# Designing a minibinder for a Nocardioides Clp R domain

The surface this binder covers is a patchwork of helices and loops on a Clp R domain-containing protein from Nocardioides. It includes a loop bearing histidines and a tyrosine, a proline-containing stretch that runs into a basic helix, and several aliphatic side chains. The binder has 87 residues. All structures and binding outcomes here are computational estimates, and none has been measured.

Target sequence: MRLSRLPPPVPESAMTPAARAVLGFAKAEAQRLNHHYLGTEHLLLGIMRDGASDVARILASHADLGSVRTKVSEIVGVGSDASAGELPLTPRVSKVLHLARREAEMYGEMRIAPAHLLLGILREGEGIATHVLLELHIDMGTVRAETSRSLGPPRVRPADKPPEG

Starting binder: MKRKSKFKHLKDHISGFNEFETKQNLKLIDALKKSGIPLEGFKFLLEYVEEKEKEMKKNPPNPEELKGIKKIKKRLKKVIKELEKEE

Co-folded model of the target and the binder:
């Protein structure tokens, strides 16, 4: 059997406890909206609910959680049927998780933290989460720079070397 | 009825048409129906997917992606028919 022609899901073991908590908060936000899927908009809300992370504070300095929740519901609506149980990830969230893993590797980390989740959202760039940020007039370049600064300098470097002796 | 653009963001739930993405898109379509997305939202998505199919046919398509897009269209048409019967 070939190894997958499909990317394998990012396992929970690849995530810090804080990143797993973010996914839990994201599921709760989706259920609050009666949504039966987990999209990047819910992941963004989950990141903002994580009180232990620097990136929740970074995002809060640009817009309060209530404003982001309102914008999400304005864009995607509120569902009619109560949502419970497991929620399938949208394809875009699956891509964000893979990108977040690559961000963690760039910073020399073994596990995805909430900062890497946010960088994954921004790197993916086309989801409803980034649409929400744009409609709130949040400069995503600024958020990316602030988030990257919170992680310190990257530890994994490209193969090319600086030109010096 | 609000302007057509009120559903434009639904296209952001579809990231591509390879085999993995297609499986996820099919799950998403079913989840969107459970989430109460109205008939007009699914008509918008079908229109979007049909536009992507036309773009794909202008270039040498990846057979996997062509198969994926056809599966997505079929599921959207099924959901539309089901919602039309409920209305």
């Amino acid at each position: 059997m070939r190894l997958s022609r499909l990317p394998p899901p990012v396992p929970e073991s690849a995530m810090t406890p804080a990143a797993r908590a973010v996914l839990g908060f994201a599921k709760a936000e989706a259920q609050r909206l009666n949504h039966h899927y987990l999209g990047t908009e819910h992941l963004l809300l989950g990141i903002m609910r994580d009180g232990a992370s620097d990136v929740a504070r970074i995002l809060a300095s640009h817009a309060d959680l209530g404003s982001v929740r309102t914008k999400v519901s304005e864009i995607v609506g509120v569902g009619s049927d109560a949502s419970a149980g497991e929620l399938p990830l949208t394809p875009r969230v699956s891509k964000v998780l893979h990108l977040a893993r690559r961000e963690a590797e760039m910073y020399g980390e073994m596990r995805i933290a909430p900062a890497h989740l946010l960088l994954g959202i921004l790197r993916e760039g086309e989801g409803i989460a980034t649409h929400v940020l744009l409609e709130l007039h949040i400069d995503m370049g600024t958020v990316r720079a602030e988030t990257s600064r919170s992680l310190g300098p990257p530890r994994v470097r490209p193969a090319d070397k600086p030109p010096e002796g | 009825m609000k302007r057509k653009s009120k559903f434009k963001h639904l296209k952001d739930h579809i990231s591509g048409f390879n085999e993995f993405e297609t499986k996820q898109n099919l799950k998403l379509i079913d989840a969107l129906k459970k989430s109460g997305i109205p008939l007009e939202g699914f008509k918008f998505l079908l229109e979007y997917v049909e536009e992507k199919e036309k773009e794909m046919k202008k270039n040498p398509p990846n057979p996997e992606e062509l198969k994926g897009i056809k599966k997505i269209k079929k599921r959207l048409k099924k959901v539309i028919k089901e919602l039309e019967k409920e209305e």

Mutations always refer to the binder. Each design is made from, and compared with, the parent sequence, meaning the best one so far.

## The binder's first two helices and nearby loops

Problem: Binder K8, in helix 1, grazes target H131. K34, in helix 2, rests against target H36, with a backbone hydrogen bond to it. Would predicted binding be better or worse after K8Y+K34M?

Solution: Worse, apparently. Y8 finds no lasting contact, and M34 stays against H36 without the hydrogen bond. Losing that bond may matter, though the mutations are not tested separately.

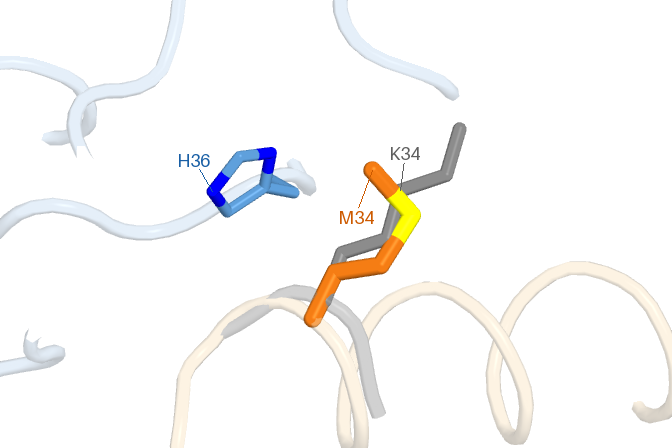
K34M beside target H36, with the old side chain gray, the new one orange and target residues blue. In every panel, a dashed line is a polar contact in that particular model; only those that persist from model to model count as bonds in the text.

Problem: Binder loop residues S15 and I37 brush target P91 and V76, respectively. Is S15V+I37M likely to gain or lose affinity?

Solution: It is likely to lose a great deal. The model cannot place the binder reliably, and such light original contacts do not explain why.

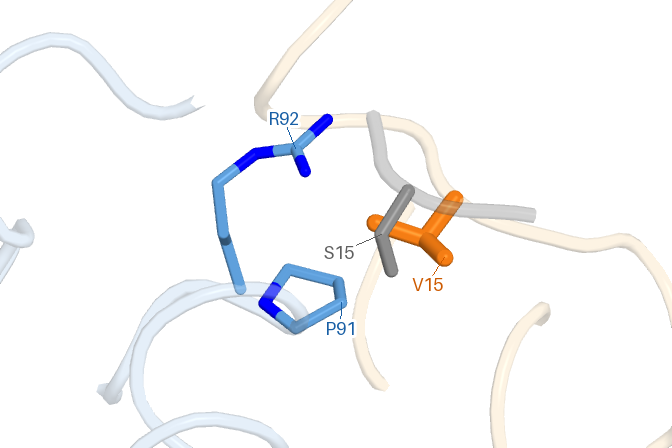
S15V with target P91 and R92.

Problem: In helix 2, F20 leans on target L6, while S35 sits against target H35 and Y37 and hydrogen-bonds to the H36 backbone. True or false: F20E+S35D weakens predicted binding.

Solution: False; it is predicted to bind better and becomes the parent sequence. E20 only skims L6. D35 keeps the bond to the H36 backbone, adds one to its side chain, and uses its own backbone to bond with target S80. Binder H9, D12 and H13 also gain hydrogen bonds to target I75, H131 and Y37, respectively. A short carboxylate plausibly suits these polar loops, although F20E may contribute.

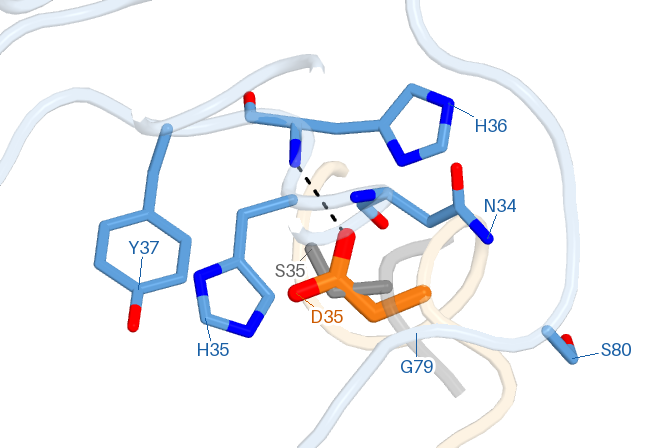
S35D among target H35, H36, Y37 and S80.

Problem: L10, in helix 1, has no persistent target contact. S15 now lies against target R92 and hydrogen-bonds to its backbone. Is L10A+S15I a worse binder than the parent sequence?

Solution: Yes, the prediction is far worse. I15 meets target P91, R92 and K95, but gives up serine's hydrogen bond. Binder H9 trades its hold on target I75 and V76 for H131, and D12 leaves target I128, while binder N18 reaches target L6. Shrinking L10 may remove internal support for helix 1.

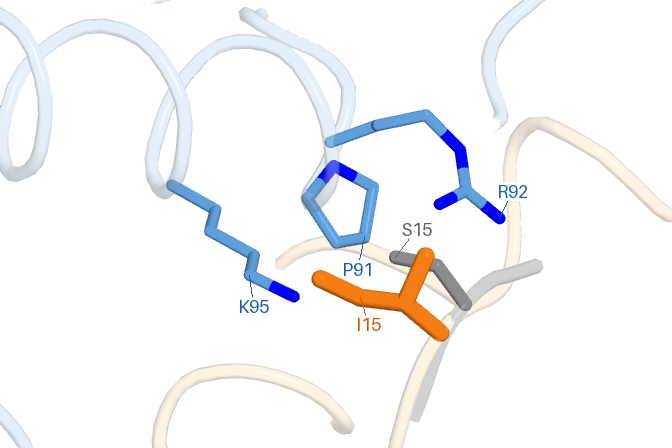
S15I with target P91, R92 and K95.

Problem: In helix 2, N25 lightly touches target P91, and D35 bonds with target H36 and S80. Should I worry that N25Q+D35E might wreck binding?

Solution: Yes, binding is predicted to worsen sharply, and no dependable arrangement emerges. Glutamate keeps the charge but adds a carbon, perhaps overshooting aspartate's partners. N25Q could also be responsible.

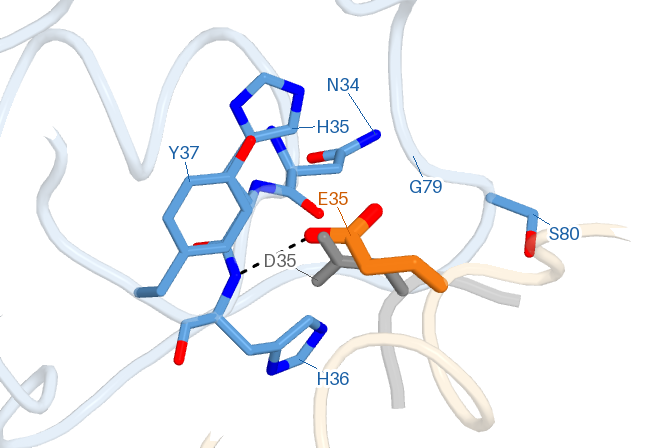
D35E among target H35, H36, Y37 and S80.

Problem: S15 bonds to the backbone of target R92, and A31, in helix 2, nestles against target H36. Does S15L+A31M compromise binding?

Solution: Yes, severely, according to the model, which finds no convincing complex. Both side chains grow, and methionine may need more room than H36 allows.

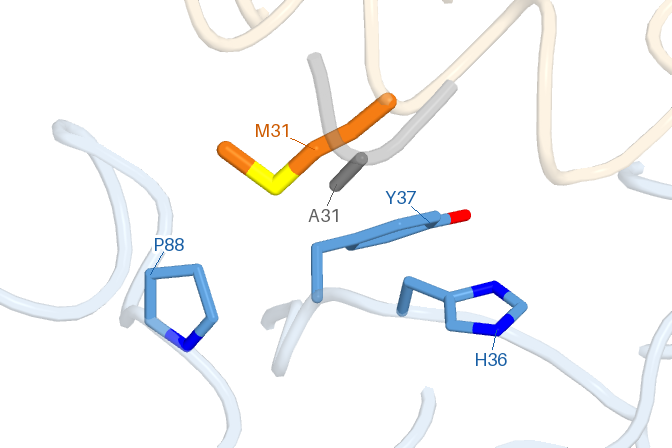
A31M near target H36, Y37 and P88.

Problem: H9, in helix 1, contacts target I75, V76 and I128 and hydrogen-bonds to the I75 backbone. E19, in helix 2, makes no regular target contact. Would H9D+E19W bind better or worse?

Solution: Much worse, the prediction suggests, with the binder's placement uncertain. Aspartate would put a charge among greasy side chains and could not ordinarily donate histidine's hydrogen bond. The effect of E19W alone is unknown.

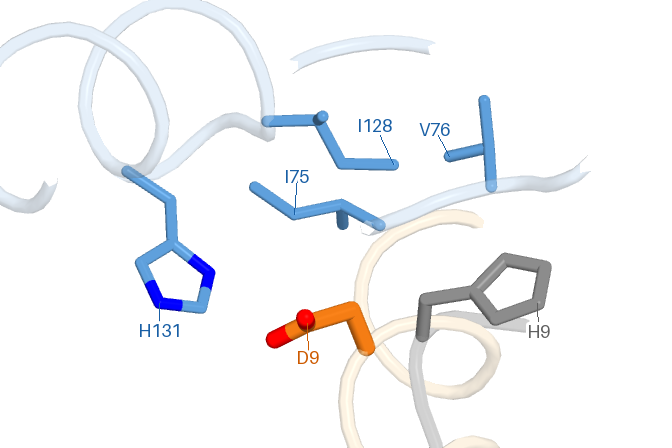
H9D with target I75, V76, I128 and H131.

## Along helix 2

Problem: N25 grazes target P91, and A31 touches target H36. Is N25T+A31L likely to gain or lose affinity?

Solution: A large loss is likely. T25 still only grazes P91. L31 reaches target H36, Y37 and P88, but the binder shifts. Its D12 leaves target I128, E21 leaves target P91, and H13 loses its bond to target Y37. Leucine may be wedging the partners out of alignment.

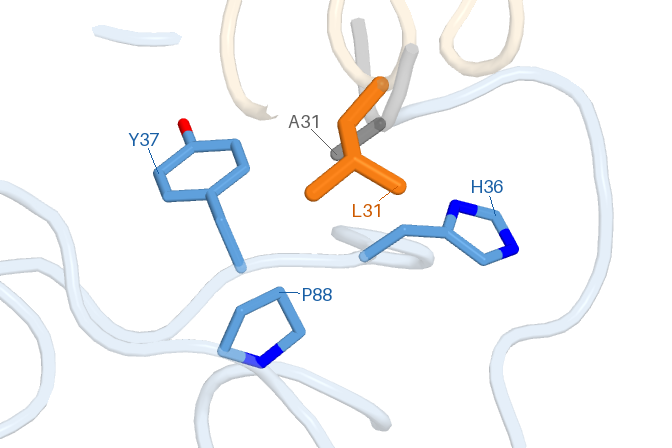
A31L with target H36, Y37 and P88.

Problem: L28 lies against target Y37, a helical turn from where A31 meets target H36. True or false: with L28I+A31T, the binder no longer binds as well as the parent sequence.

Solution: True; computed binding is much poorer, with no trustworthy docking. Both replacements branch close to the backbone, which could strain the helix or spoil its fit against this loop.

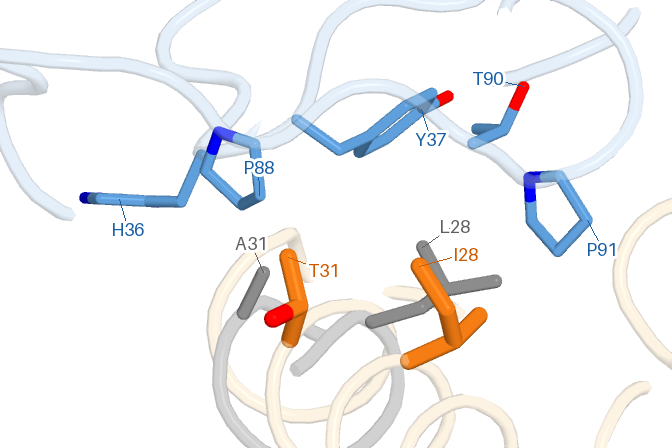
L28I+A31T near target H36, Y37, P88, T90 and P91.

Problem: E19 has no stable partner on the target, while A31 abuts target H36. Is E19Q+A31L a worse binder?

Solution: Yes, it is predicted to be far worse, and the complex is poorly defined. Every enlargement of A31 has accompanied a large loss. Tight space is a reasonable inference, though each design carries a second mutation.

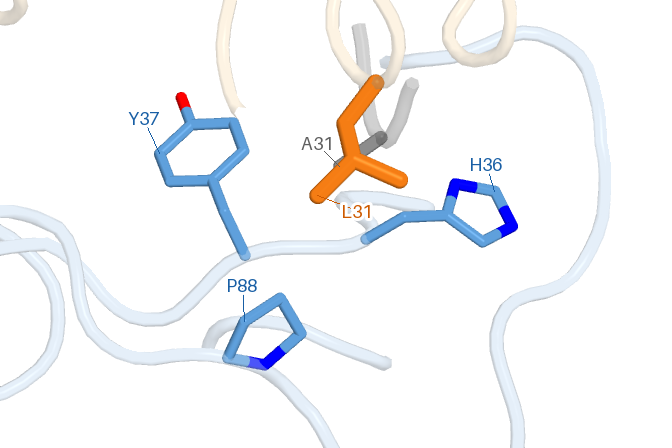
A31L beside target H36, Y37 and P88.

## Helix 1 and the loop that follows

Problem: D12, in helix 1, touches target I128, hydrogen-bonds to target H131 and bonds through its backbone to target R92. S15 bonds to the R92 backbone. Should I worry about D12L+S15I?

Solution: No, it should enhance predicted binding, and it becomes the parent sequence. L12 keeps the backbone bond and settles against I128 and H131, while I15 covers target P91, R92 and K95. Burying this nonpolar surface may outweigh the lost side-chain hydrogen bonds, including binder H13's to target Y37, and binder E21's lost contact with P91. S15I also appears in a much poorer design with L10A, so its value may depend on its neighbors.

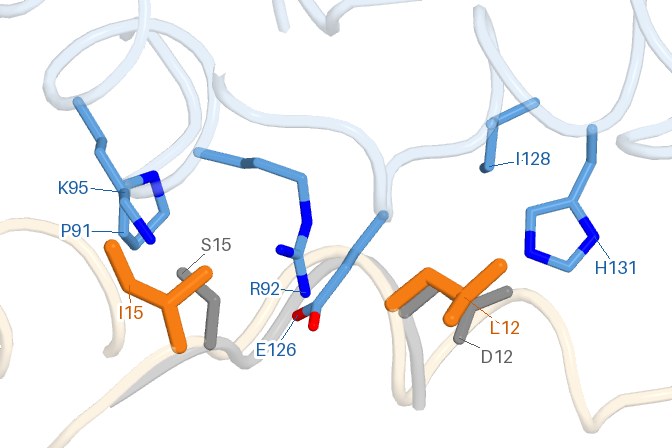
D12L+S15I with target P91, R92, K95, I128 and H131.

Problem: Neither F17, in the loop, nor M56, in helix 3, consistently touches the target. Does F17Y+M56L compromise binding?

Solution: No, predicted binding is about the same, and the parent sequence stays. Both replacements are conservative and remain off the interface, which probably explains the tolerance.

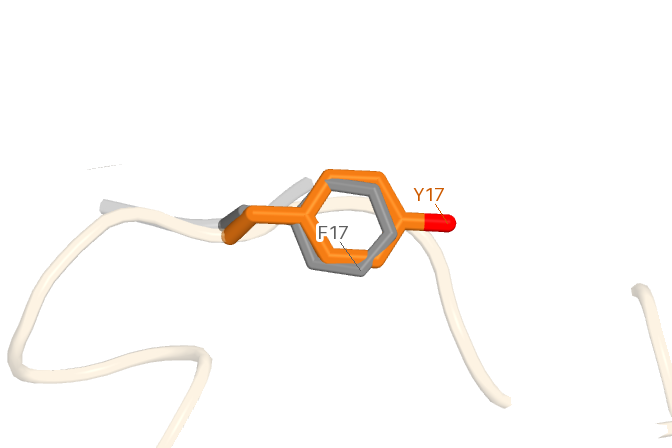
F17Y, with no target residue close enough to draw.

## Around the interface and beyond it

Problem: L32, in helix 2, rests on target Y37, and G36, in the next loop, brushes target S80. Would L32Y+G36E bind better or worse?

Solution: Worse, as modelled. Y32 still meets Y37. E36 hydrogen-bonds to S80 but approaches the like-charged target D81, and binder D35 loses its backbone bonds to S80. Binder H13 and I14 gain bonds to target E41 and R92, apparently without compensating. Repulsion and the loss of glycine's flexibility are plausible costs.

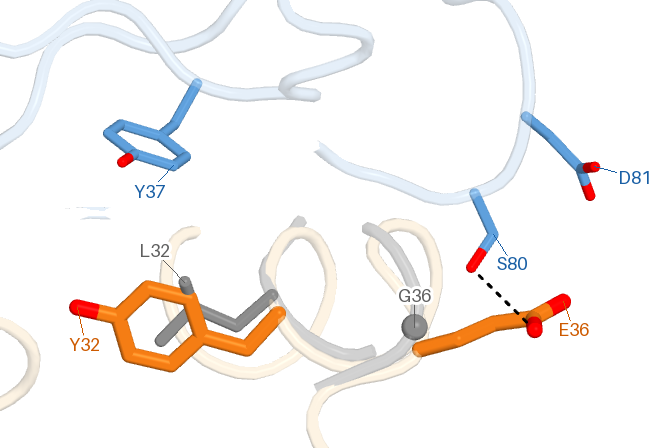
L32Y+G36E with target Y37, S80 and D81.

Problem: L12 lies against target I128 and H131, with a backbone bond to target R92. K34 touches target H36. Is L12Q+K34E likely to gain or lose affinity?

Solution: It is likely to lose affinity. Q12 retains the R92 bond and I128 contact but leaves H131, while E34 still touches H36. This fits a preference for a nonpolar side chain at position 12, though reversing the charge at 34 may also count.

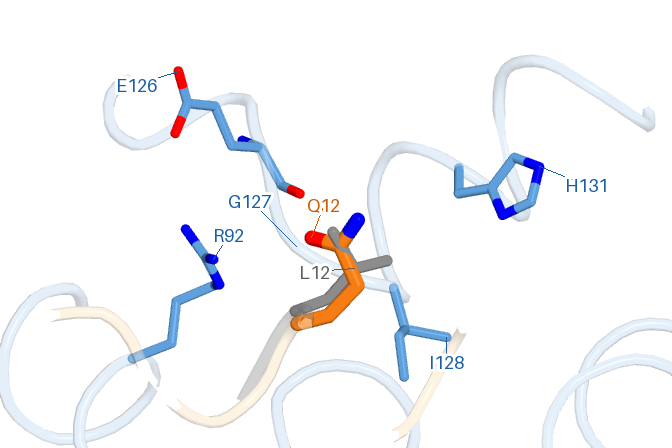
L12Q near target R92, I128 and H131.

Problem: K11, in helix 1, and I69, in helix 4, make no sustained target contact. True or false: K11A+I69V weakens predicted binding.

Solution: False; it is predicted to bind better and is carried forward. Neither new residue engages the target, so contacts do not explain the gain.

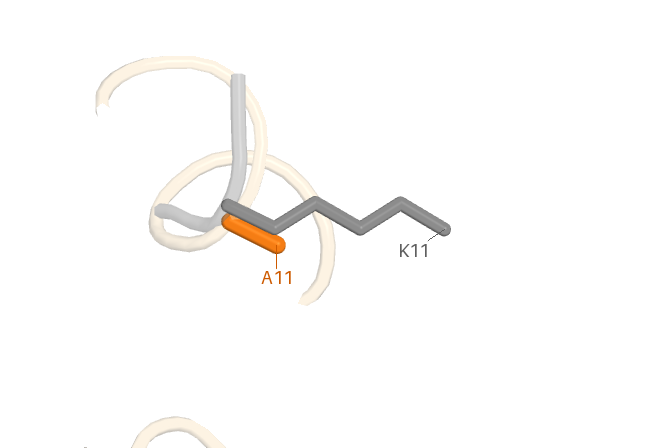
K11A, with no target residue near enough to show.

## The resulting interface

The best design is K11A+D12L+S15I+F20E+S35D+I69V. It is predicted to bind far better than the starting binder, with a confidently modelled interface.

Final binder: MKRKSKFKHLALHIIGFNEEETKQNLKLIDALKKDGIPLEGFKFLLEYVEEKEKEMKKNPPNPEELKGVKKIKKRLKKVIKELEKEE

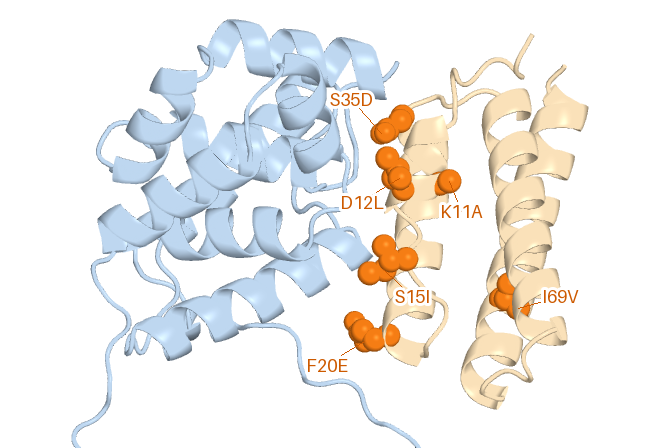
The final complex, with the target pale blue, the binder pale orange and side chains that differ from the start as orange spheres.

## What this target wants

The predictions favor nonpolar coverage held in place by well-positioned hydrogen bonds, although paired mutations leave individual contributions uncertain.

At helix 1, they favor histidine at binder position 9, bonding to the target I75 backbone beside V76 and I128, and leucine at 12 against target I128 and H131. With L12 present and L10 retained, isoleucine at 15 suits target P91 and the aliphatic stems of R92 and K95.

Around target H36 and Y37, they favor leucines at binder positions 28 and 32, a small alanine at 31, lysine at 34 and a short aspartate at 35, which links target H36 and S80. Binder H13 also covers target Y37 and T90. Further support comes from binder Q24 bonding to target S94, K27 touching target P88, and N18 and E20 touching target L6.

The predictions argue against enlarging A31, lengthening D35, trimming L10, introducing a negative charge at 9, making 12 polar, or placing an acid at 36 near target D81.